Target, a bacterial heme-binding protein: MEISLQVAQDLVSKAIEKATIEFNAPICVAVCDKYGFLIAFGRMDGAPVRSIELSQGKAYTAARMGVDTDAFLERLHRENVPASYFCDQRLTGLPGGTVLKDAAGNMVGGAGISGLKPQEDLAIANMMAKRIKDI

Starting nanobody, numbered sequentially along the chain: EVQLVESGGGLVQAGGSLRLSCAASGFTFSSDTMYWYRQAPGKQRVVVASIDSLGETFYSNSVKGRFTISRDNAKNTVYLQMNSLKPEDTAVYYCARRAYGSPFSDLHWGQGTQVTVSS

Computed backbone of the complex, before any changes:
Amino acid sequence: MEISLQVAQDLVSKAIEKATIEFNAPICVAVCDKYGFLIAFGRMDGAPVRSIELSQGKAYTAARMGVDTDAFLERLHRENVPASYFCDQRLTGLPGGTVLKDAAGNMVGGAGISGLKPQEDLAIANMMAKRIKDI
Amino acid sequence: EVQLVESGGGLVQAGGSLRLSCAASGFTFSSDTMYWYRQAPGKQRVVVASIDSLGETFYSNSVKGRFTISRDNAKNTVYLQMNSLKPEDTAVYYCARRAYGSPFSDLHWGQGTQVTVSS
């Protein structure tokens, strides 16, 4: 199953709504397909500039590595290898990226959130991962 | 024409509860995101809760755990159950609606209902 543009835009809109209502602070949010190619992106007014690339990199990394970005970082530390050994400059271990799976558990893409504290970015990413199973 | 009519406001002592209702007409209620906002004296109107067509809810930190938003699509009504009320919850409460697919800031508003929490 592939993430449609409509589904990706819904996830972006809900990420922005959660950031606004629950954290009252701006984010960047990205949704990519299972290959890591961007489908939808949102930049809230006032989001940190670094979050533009970081949110996309987190989504990309989750899709390409098949794991959440904090789990990827833990792997890098456990195996004592830097991310550069994967020959892919777009990989990041910063928390806030999550694998998107359909209701059957198949990976369908990645999501990335940047702009808040790590646990807050993760809360939004987890909401997106849970939501996509219902749409 | 879109109409949103709030009810259920009033005076309550701290620690008490109130339930607000918002009756909606003039749009496809079941597909839209509904909100409760509040405006305290001398302050700007701020969102306190939202609920979308799938039942996803969000709450501001100031009300999380104490307020519950819900909707009844058969009655075209959205509710706000307010428990453990505090004097700082004193405000005019507004129901608001965003049409599916419209800009996040493009809201239709009710006229508001006053909630006053005495200490």

All structures and binding changes described here were predicted computationally, not measured in the lab.

## Round 1: Y35W+F104K

In the starting nanobody, the first template, Y35 of CDR1 hydrogen-bonded to target E17 and lay against it, while F104 of CDR3 covered target E17 and T20. With Y35W+F104K, predicted affinity fell sharply. The variant could not be placed reliably on the target. Losing the tyrosine hydroxyl may have mattered, but the two changes could not be separated.

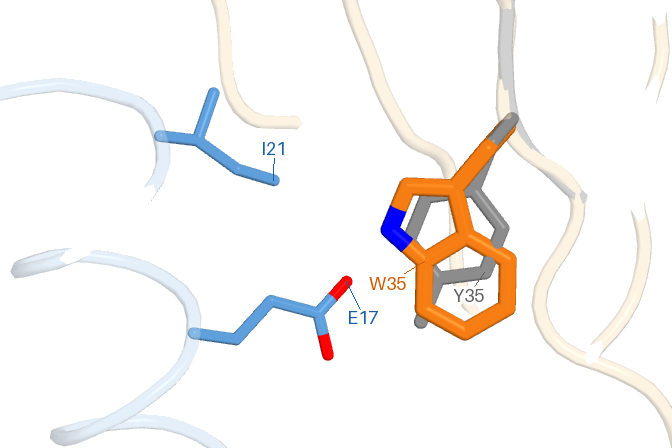
Y35W overlaid on the template's pose near target E17 and I21, with the old side chain gray, the new one orange and target residues blue. Here and below, any dashes link polar atoms that lie close in one sampled model; the discussion ignores those that don't recur across predictions.

## Round 2: S50R

S50 in CDR2 supplied another hydrogen bond to target E17. S50R was predicted to bind far more weakly, and no dependable complex emerged. Arginine can pair with glutamate, but it probably needed much more room than this serine's position offered.

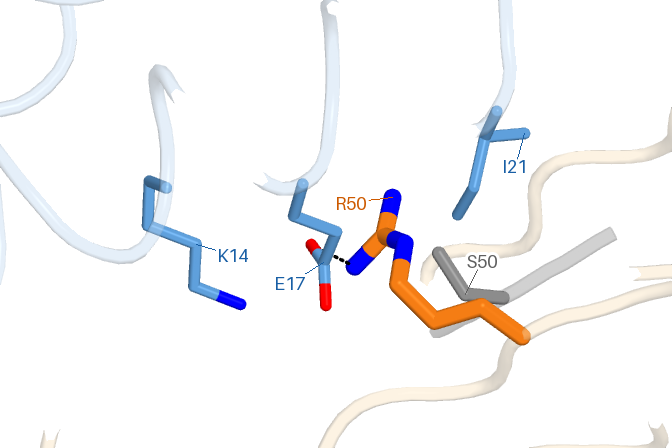
S50R beside target K14, E17 and I21.

## Round 3: S50Y+F58Y+Y100L

These changes replaced S50, the partner of target E17; F58 in CDR2, which spread across target K14, E17, K18, I21, E22 and M127; and Y100 in CDR3, which hydrogen-bonded to target Q6. The variant badly underperformed in silico, with no clear binding mode. Crowding at position 50 was a plausible cause, though not an isolated one.

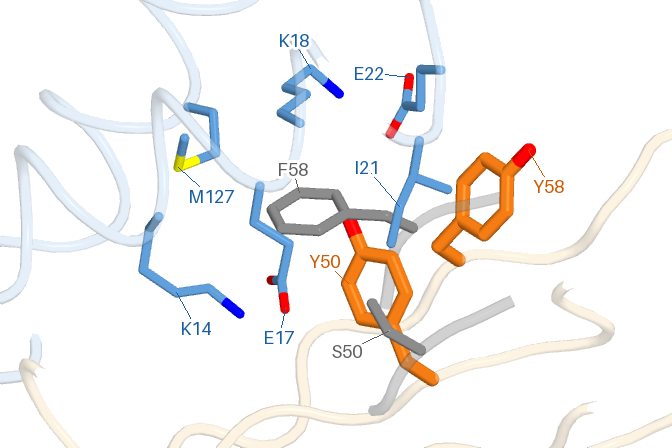
F58Y and S50Y with target K14, E17, K18, I21, E22 and M127.

## Round 4: F104P

F104P removed the CDR3 aromatic ring that rested on target E17 and T20. Predicted affinity rose, and this variant became the template. The proline made no persistent target contact, and binder F58 drew away from target K14, so the contacts did not explain the gain. Proline may have restricted the loop to a more suitable shape.

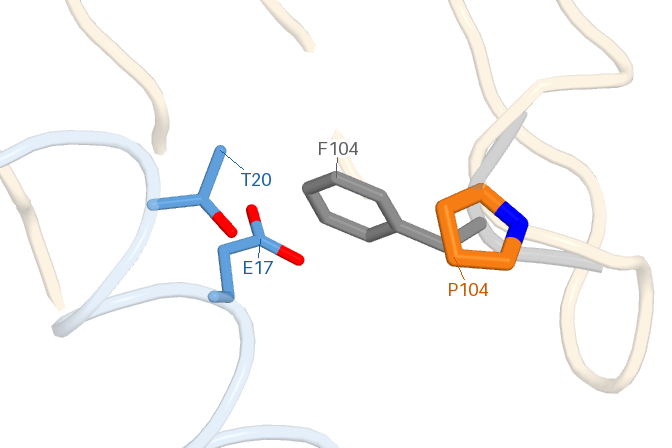
F104P near target E17 and T20.

## Round 5: E56I+F58L

In CDR2, E56 lay against target M127 and formed a salt bridge with target R131, while F58 covered the patch around target I21. E56I+F58L brought a large predicted loss and left the pose uncertain. A charge and an aromatic ring had gone together, so neither change could be blamed individually.

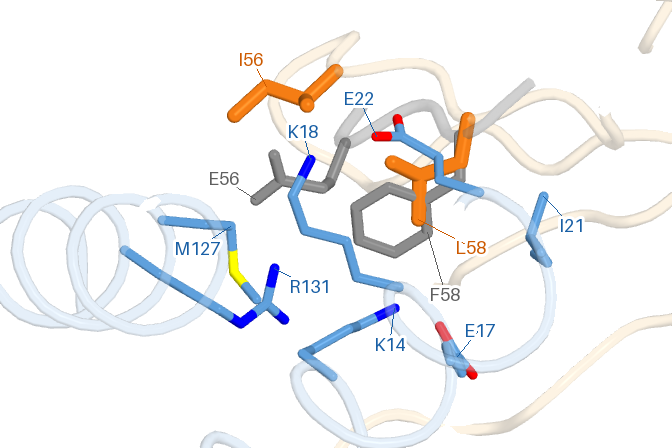
F58L and E56I with target residues including I21, M127 and R131.

## Round 6: G55L

G55 in CDR2 had no lasting contact with the target. G55L left predicted binding essentially unchanged and was not carried forward. The leucine found no partner either, suggesting that its added hydrophobic surface lay outside the interface.

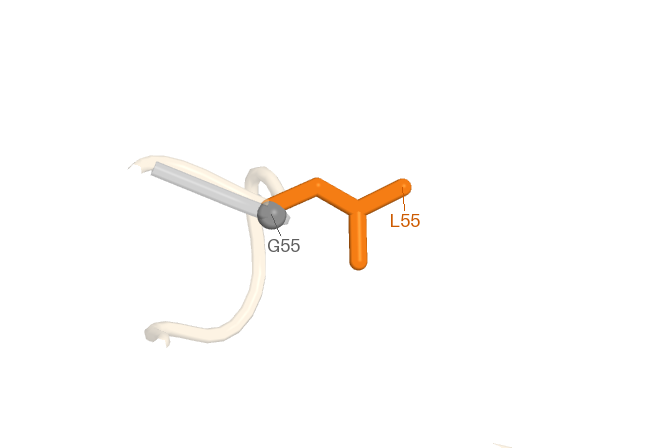
G55L, with no target residue close enough to be drawn.

## Round 7: S50I+Y59F

This pair removed two CDR2 hydroxyls: that of S50, bonded to target E17, and that of Y59, a residue that only grazed target I21 and E22. Predicted binding was much weaker, without a trustworthy pose. Position 50 was the likelier culprit, since isoleucine would put a branched, nonpolar group beside the target's carboxylate.

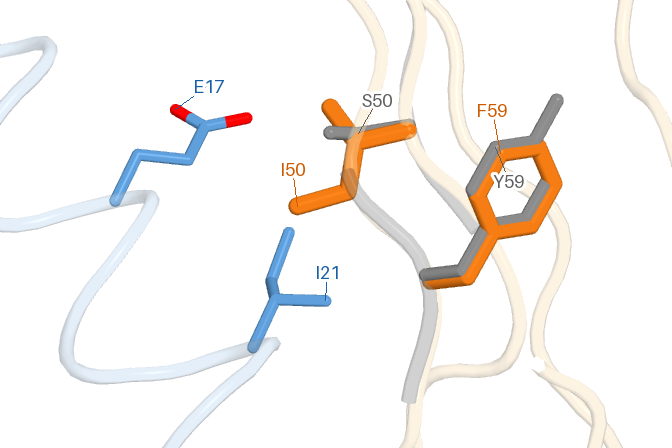
S50I and Y59F overlaid on the template's pose near target E17 and I21.

## Round 8: F58E+R98W

F58 covered target I21 and its neighbours, and R98 in CDR3 formed a salt bridge with target E17. F58E+R98W underperformed the template by a wide margin in silico. Its contacts could not be read reliably, but either change looked costly: one brought negative charge toward target E17 and E22, and the other removed a compensating positive charge.

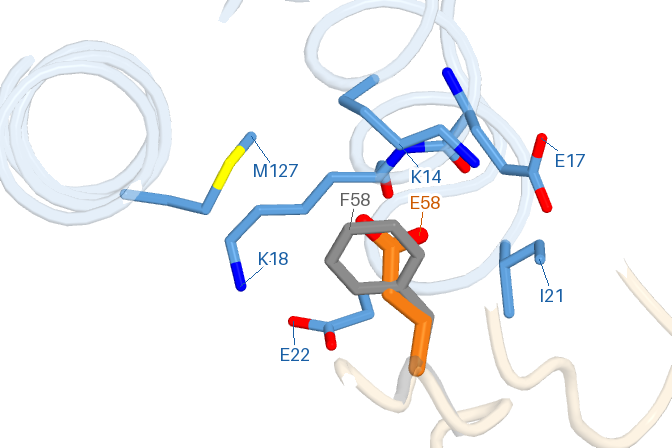
F58E overlaid on the template's pose, with target residues including E17, I21 and E22.

## Round 9: Y35R+F58W

Here Y35, the hydrogen-bonding partner of target E17, became arginine, and F58, over target I21, became tryptophan. Predicted affinity fell steeply, and no convincing complex formed. Arginine may have been a poor substitute for tyrosine's packing, or the larger ring may not have fitted against the target helix.

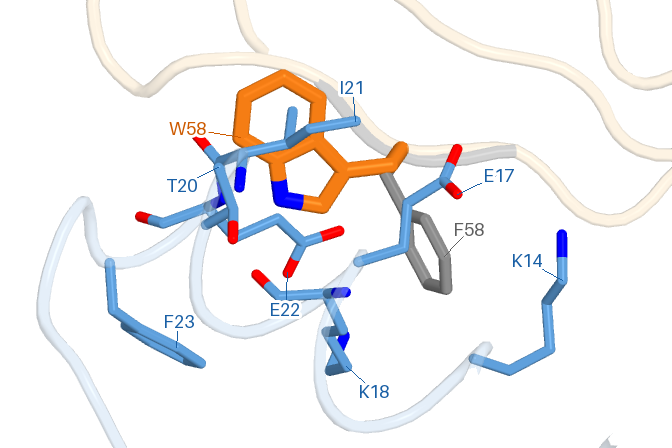
F58W overlaid on the template's pose, with target residues including E17, K18, I21 and E22.

## Round 10: S50T+L54I+F58G

These CDR2 changes affected S50 at target E17, L54 at the fringe of target R131 and I135, and F58 on the target helix. The result was a large predicted loss with an unresolved binding mode. Glycine would leave the broad patch beneath F58 uncovered, which could have masked any effect of the two conservative changes.

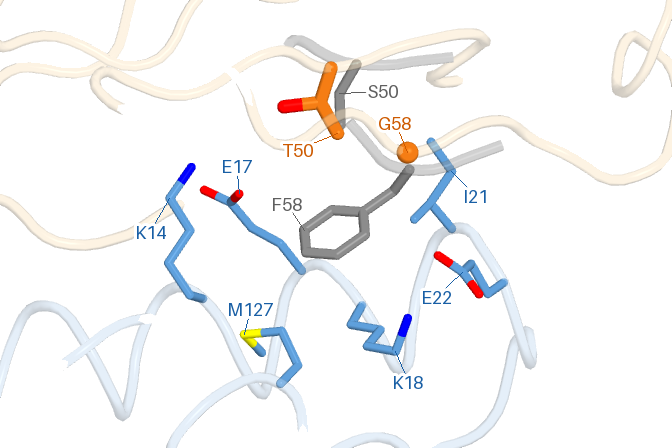
F58G and S50T with target residues including E17, K18 and I21.

## Round 11: Y35H

Y35H alone altered the residue that both bonded to and leaned on target E17. The variant was predicted to bind much more weakly and had no reliable placement. Histidine is also aromatic and can donate a hydrogen bond, so tyrosine's longer reach was probably important.

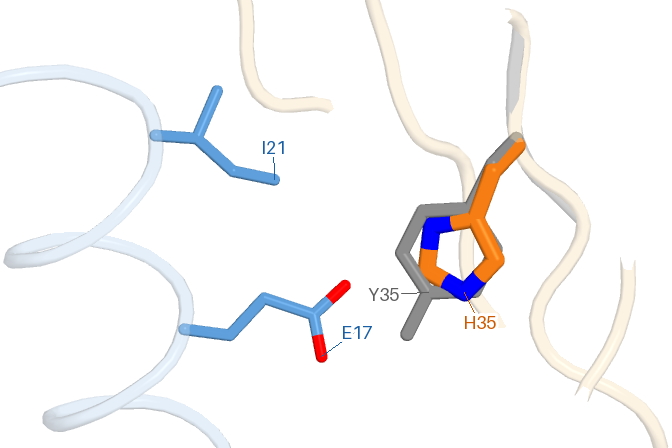
Y35H overlaid on the template's pose near target E17 and I21.

## Round 12: S31K+Y100P+S105F

Neither S31 in CDR1 nor S105 in CDR3 made steady target contact, whereas Y100 hydrogen-bonded to target Q6. S31K+Y100P+S105F outperformed the template in silico and replaced it.

K31 and P100 had no stable partners, but F105 settled on target E17 and T20, the surface F104 had once covered. Binder P104 now met target S13, and F58 regained target K14. Binder D52 lost its packing against target K14 while keeping the salt bridge, and framework K64 lost its bridge to target E22. Restoring an aromatic ring to the helix was the most evident explanation, although the other two changes may have contributed.

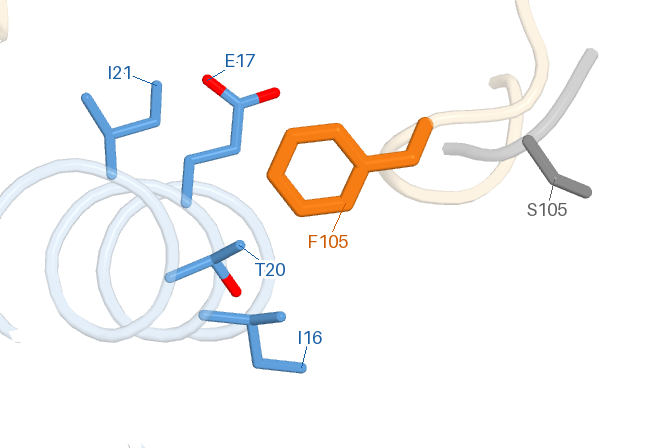
S105F beside target I16, E17, T20 and I21.

## Round 13: D52T+L54Y+F58N

In CDR2, D52 formed salt bridges with target K14 and R131, L54 brushed target R131, D134 and I135, and F58 covered the patch around target I21. With all three changed, predicted binding was far weaker. No pose was dependable, but removing both charge pairing and hydrophobic cover offered a reasonable explanation.

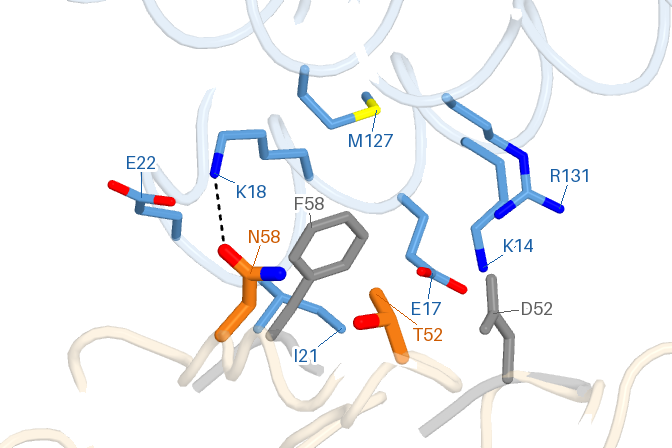
F58N and D52T with target residues including K14, I21 and R131.

## Round 14: Y35H

Y35H was tried on the newer template, in which Y35 still bonded to and rested against target E17. Predicted affinity again fell sharply. This time the contacts could be read, and H35 only skimmed target E17 and I21. That supported the inference that histidine was too short to do the tyrosine's job.

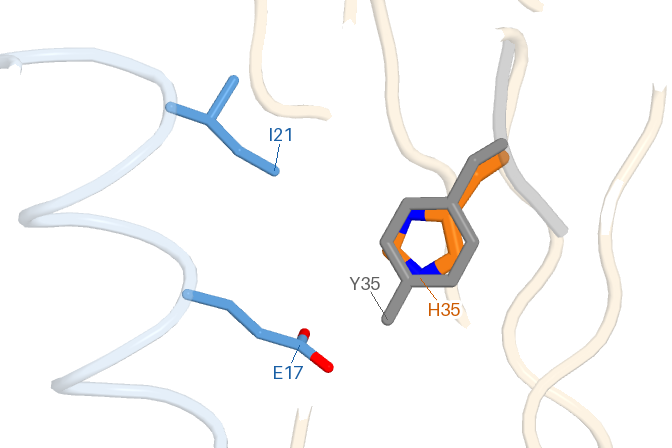
Y35H beside target E17 and I21.

## Round 15: E56F

E56F replaced the glutamate that touched target M127 and paired with target R131. The variant was predicted to bind more weakly. F56 lay against target R131 without a salt bridge, binder D52 regained its packing on target K14, and binder R98 came close to that same positively charged lysine. A less favorable local charge balance may have been responsible, rather than the missing bridge alone.

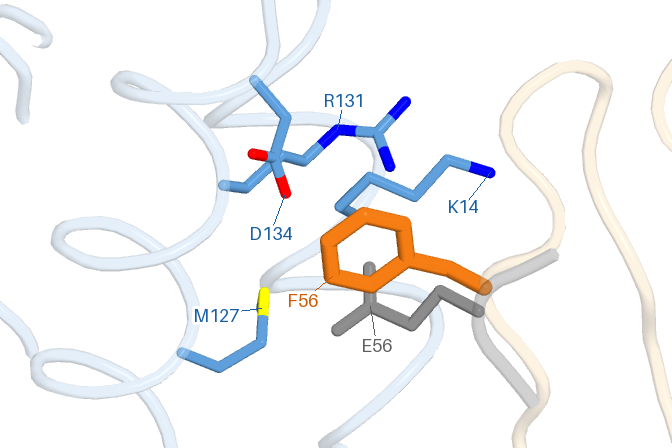
E56F with target K14, M127, R131 and D134.

## Round 16: D52W+T57Y+F58Y

Before these CDR2 changes, D52 bridged target K14 and R131, T57 scarcely reached target E22, and F58 spanned the helix face. The variant heavily underperformed in silico.

The nanobody shifted, setting W52 against target K14, K18 and M127. Y58 touched target I21 and E22 and hydrogen-bonded to the I21 backbone, while Y57 found no steady partner. Despite new contacts elsewhere, binder Y35 exchanged its packing on target E17 for I21, and binder E56 let go of target M127 and R131. The added bulk apparently displaced a better arrangement.

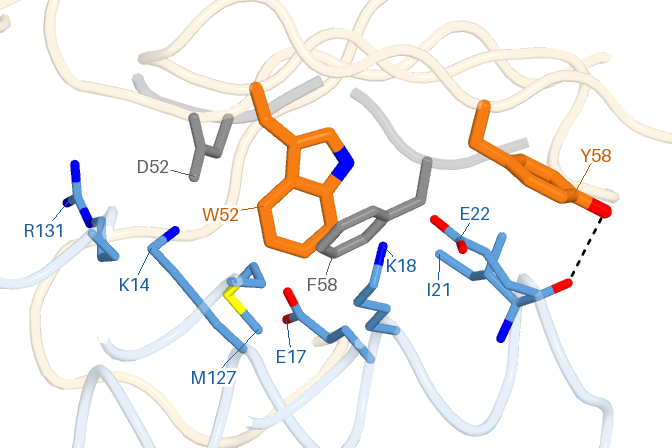
F58Y and D52W with target residues including K14, K18, I21 and M127.

## Round 17: D32S+F58L

D32 in CDR1 had no persistent target contact, and F58 lay across target K14, E17, K18, I21, E22 and M127. D32S+F58L gave a predicted gain and became the template.

S32 also had no steady partner. L58 kept target E17, K18, I21 and E22, while binder E56 lost target M127 and R131, so the contacts did not account for the improvement. Leucine may have fitted better, or removing the aspartate may have helped indirectly. F58L was evidently acceptable here, which pointed to E56I or the different template as the difficulty in round 5.

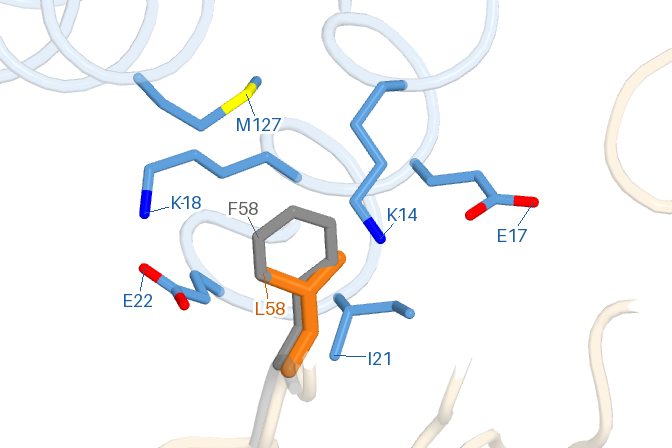
F58L with target K14, E17, K18, I21, E22 and M127.

## Round 18: E56D+Y59F

Binder E56 now sat near the like charge of target D134, and Y59 still only grazed target I21 and E22. Predicted affinity held about level with E56D+Y59F, so the template stayed. D56 formed a salt bridge with target R131, and F59 remained peripheral. That bridge seemed to be worth little, unless Y59F offset it.

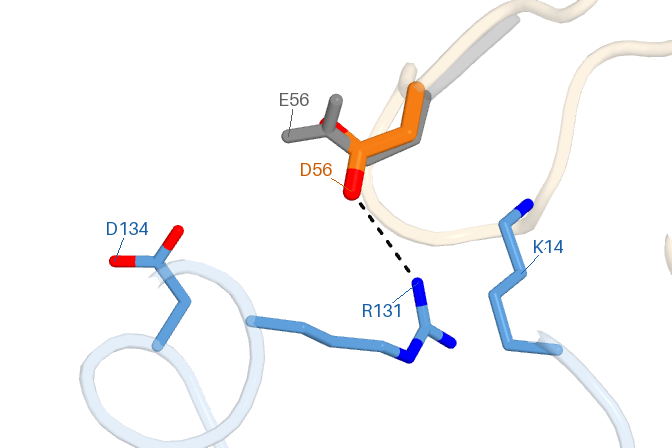
E56D near target K14, R131 and D134.

## What the predictions favored

The best design came from round 17 and carried S31K+D32S+F58L+Y100P+F104P+S105F. It was predicted to bind far more tightly than the starting nanobody, with a confidently modelled interface.

Final sequence: EVQLVESGGGLVQAGGSLRLSCAASGFTFSKSTMYWYRQAPGKQRVVVASIDSLGETLYSNSVKGRFTISRDNAKNTVYLQMNSLKPEDTAVYYCARRAPGSPPFDLHWGQGTQVTVSS

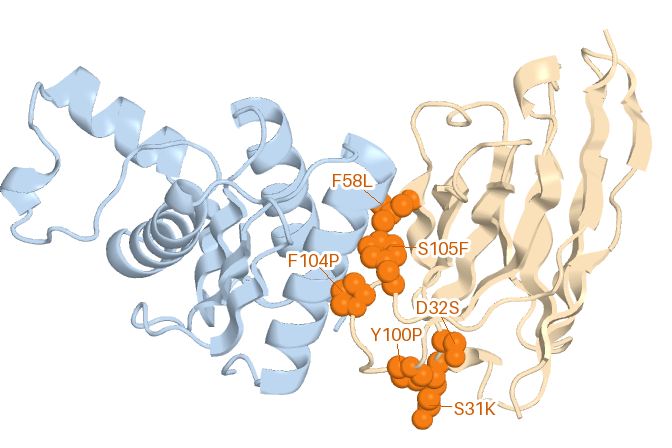
The final complex, with the target pale blue, the binder pale orange and side chains that differ from the start as orange spheres.

The predictions favored a binder organized around target E17 and I21. Target E17 took a hydrogen bond from binder Y35 and a salt bridge from R98, while binder L58 and framework V47 gave target I21 hydrophobic cover. On the flanks, the binder's acidic D52 paired with target K14 and R131, and framework N61 bonded to the backbone of target E22. In CDR3, the preferred combination put proline at 104, against target S13 and I16, and phenylalanine at 105, over target E17 and T20.

On the binder, the predictions favored keeping tyrosine at 35, a small serine at 50, and leucine or phenylalanine at 58. Every variant that departed from these suffered a large predicted loss, although only Y35H and S50R were tested alone. Variants that gave up the charge at 52 or 98 also fared badly, always alongside other changes. Position 56 did better with an acid than with a hydrophobic residue, whereas 55 tolerated leucine. The main things to avoid appeared to be crowding target E17, removing its polar partners, and uncovering the helix around target I21.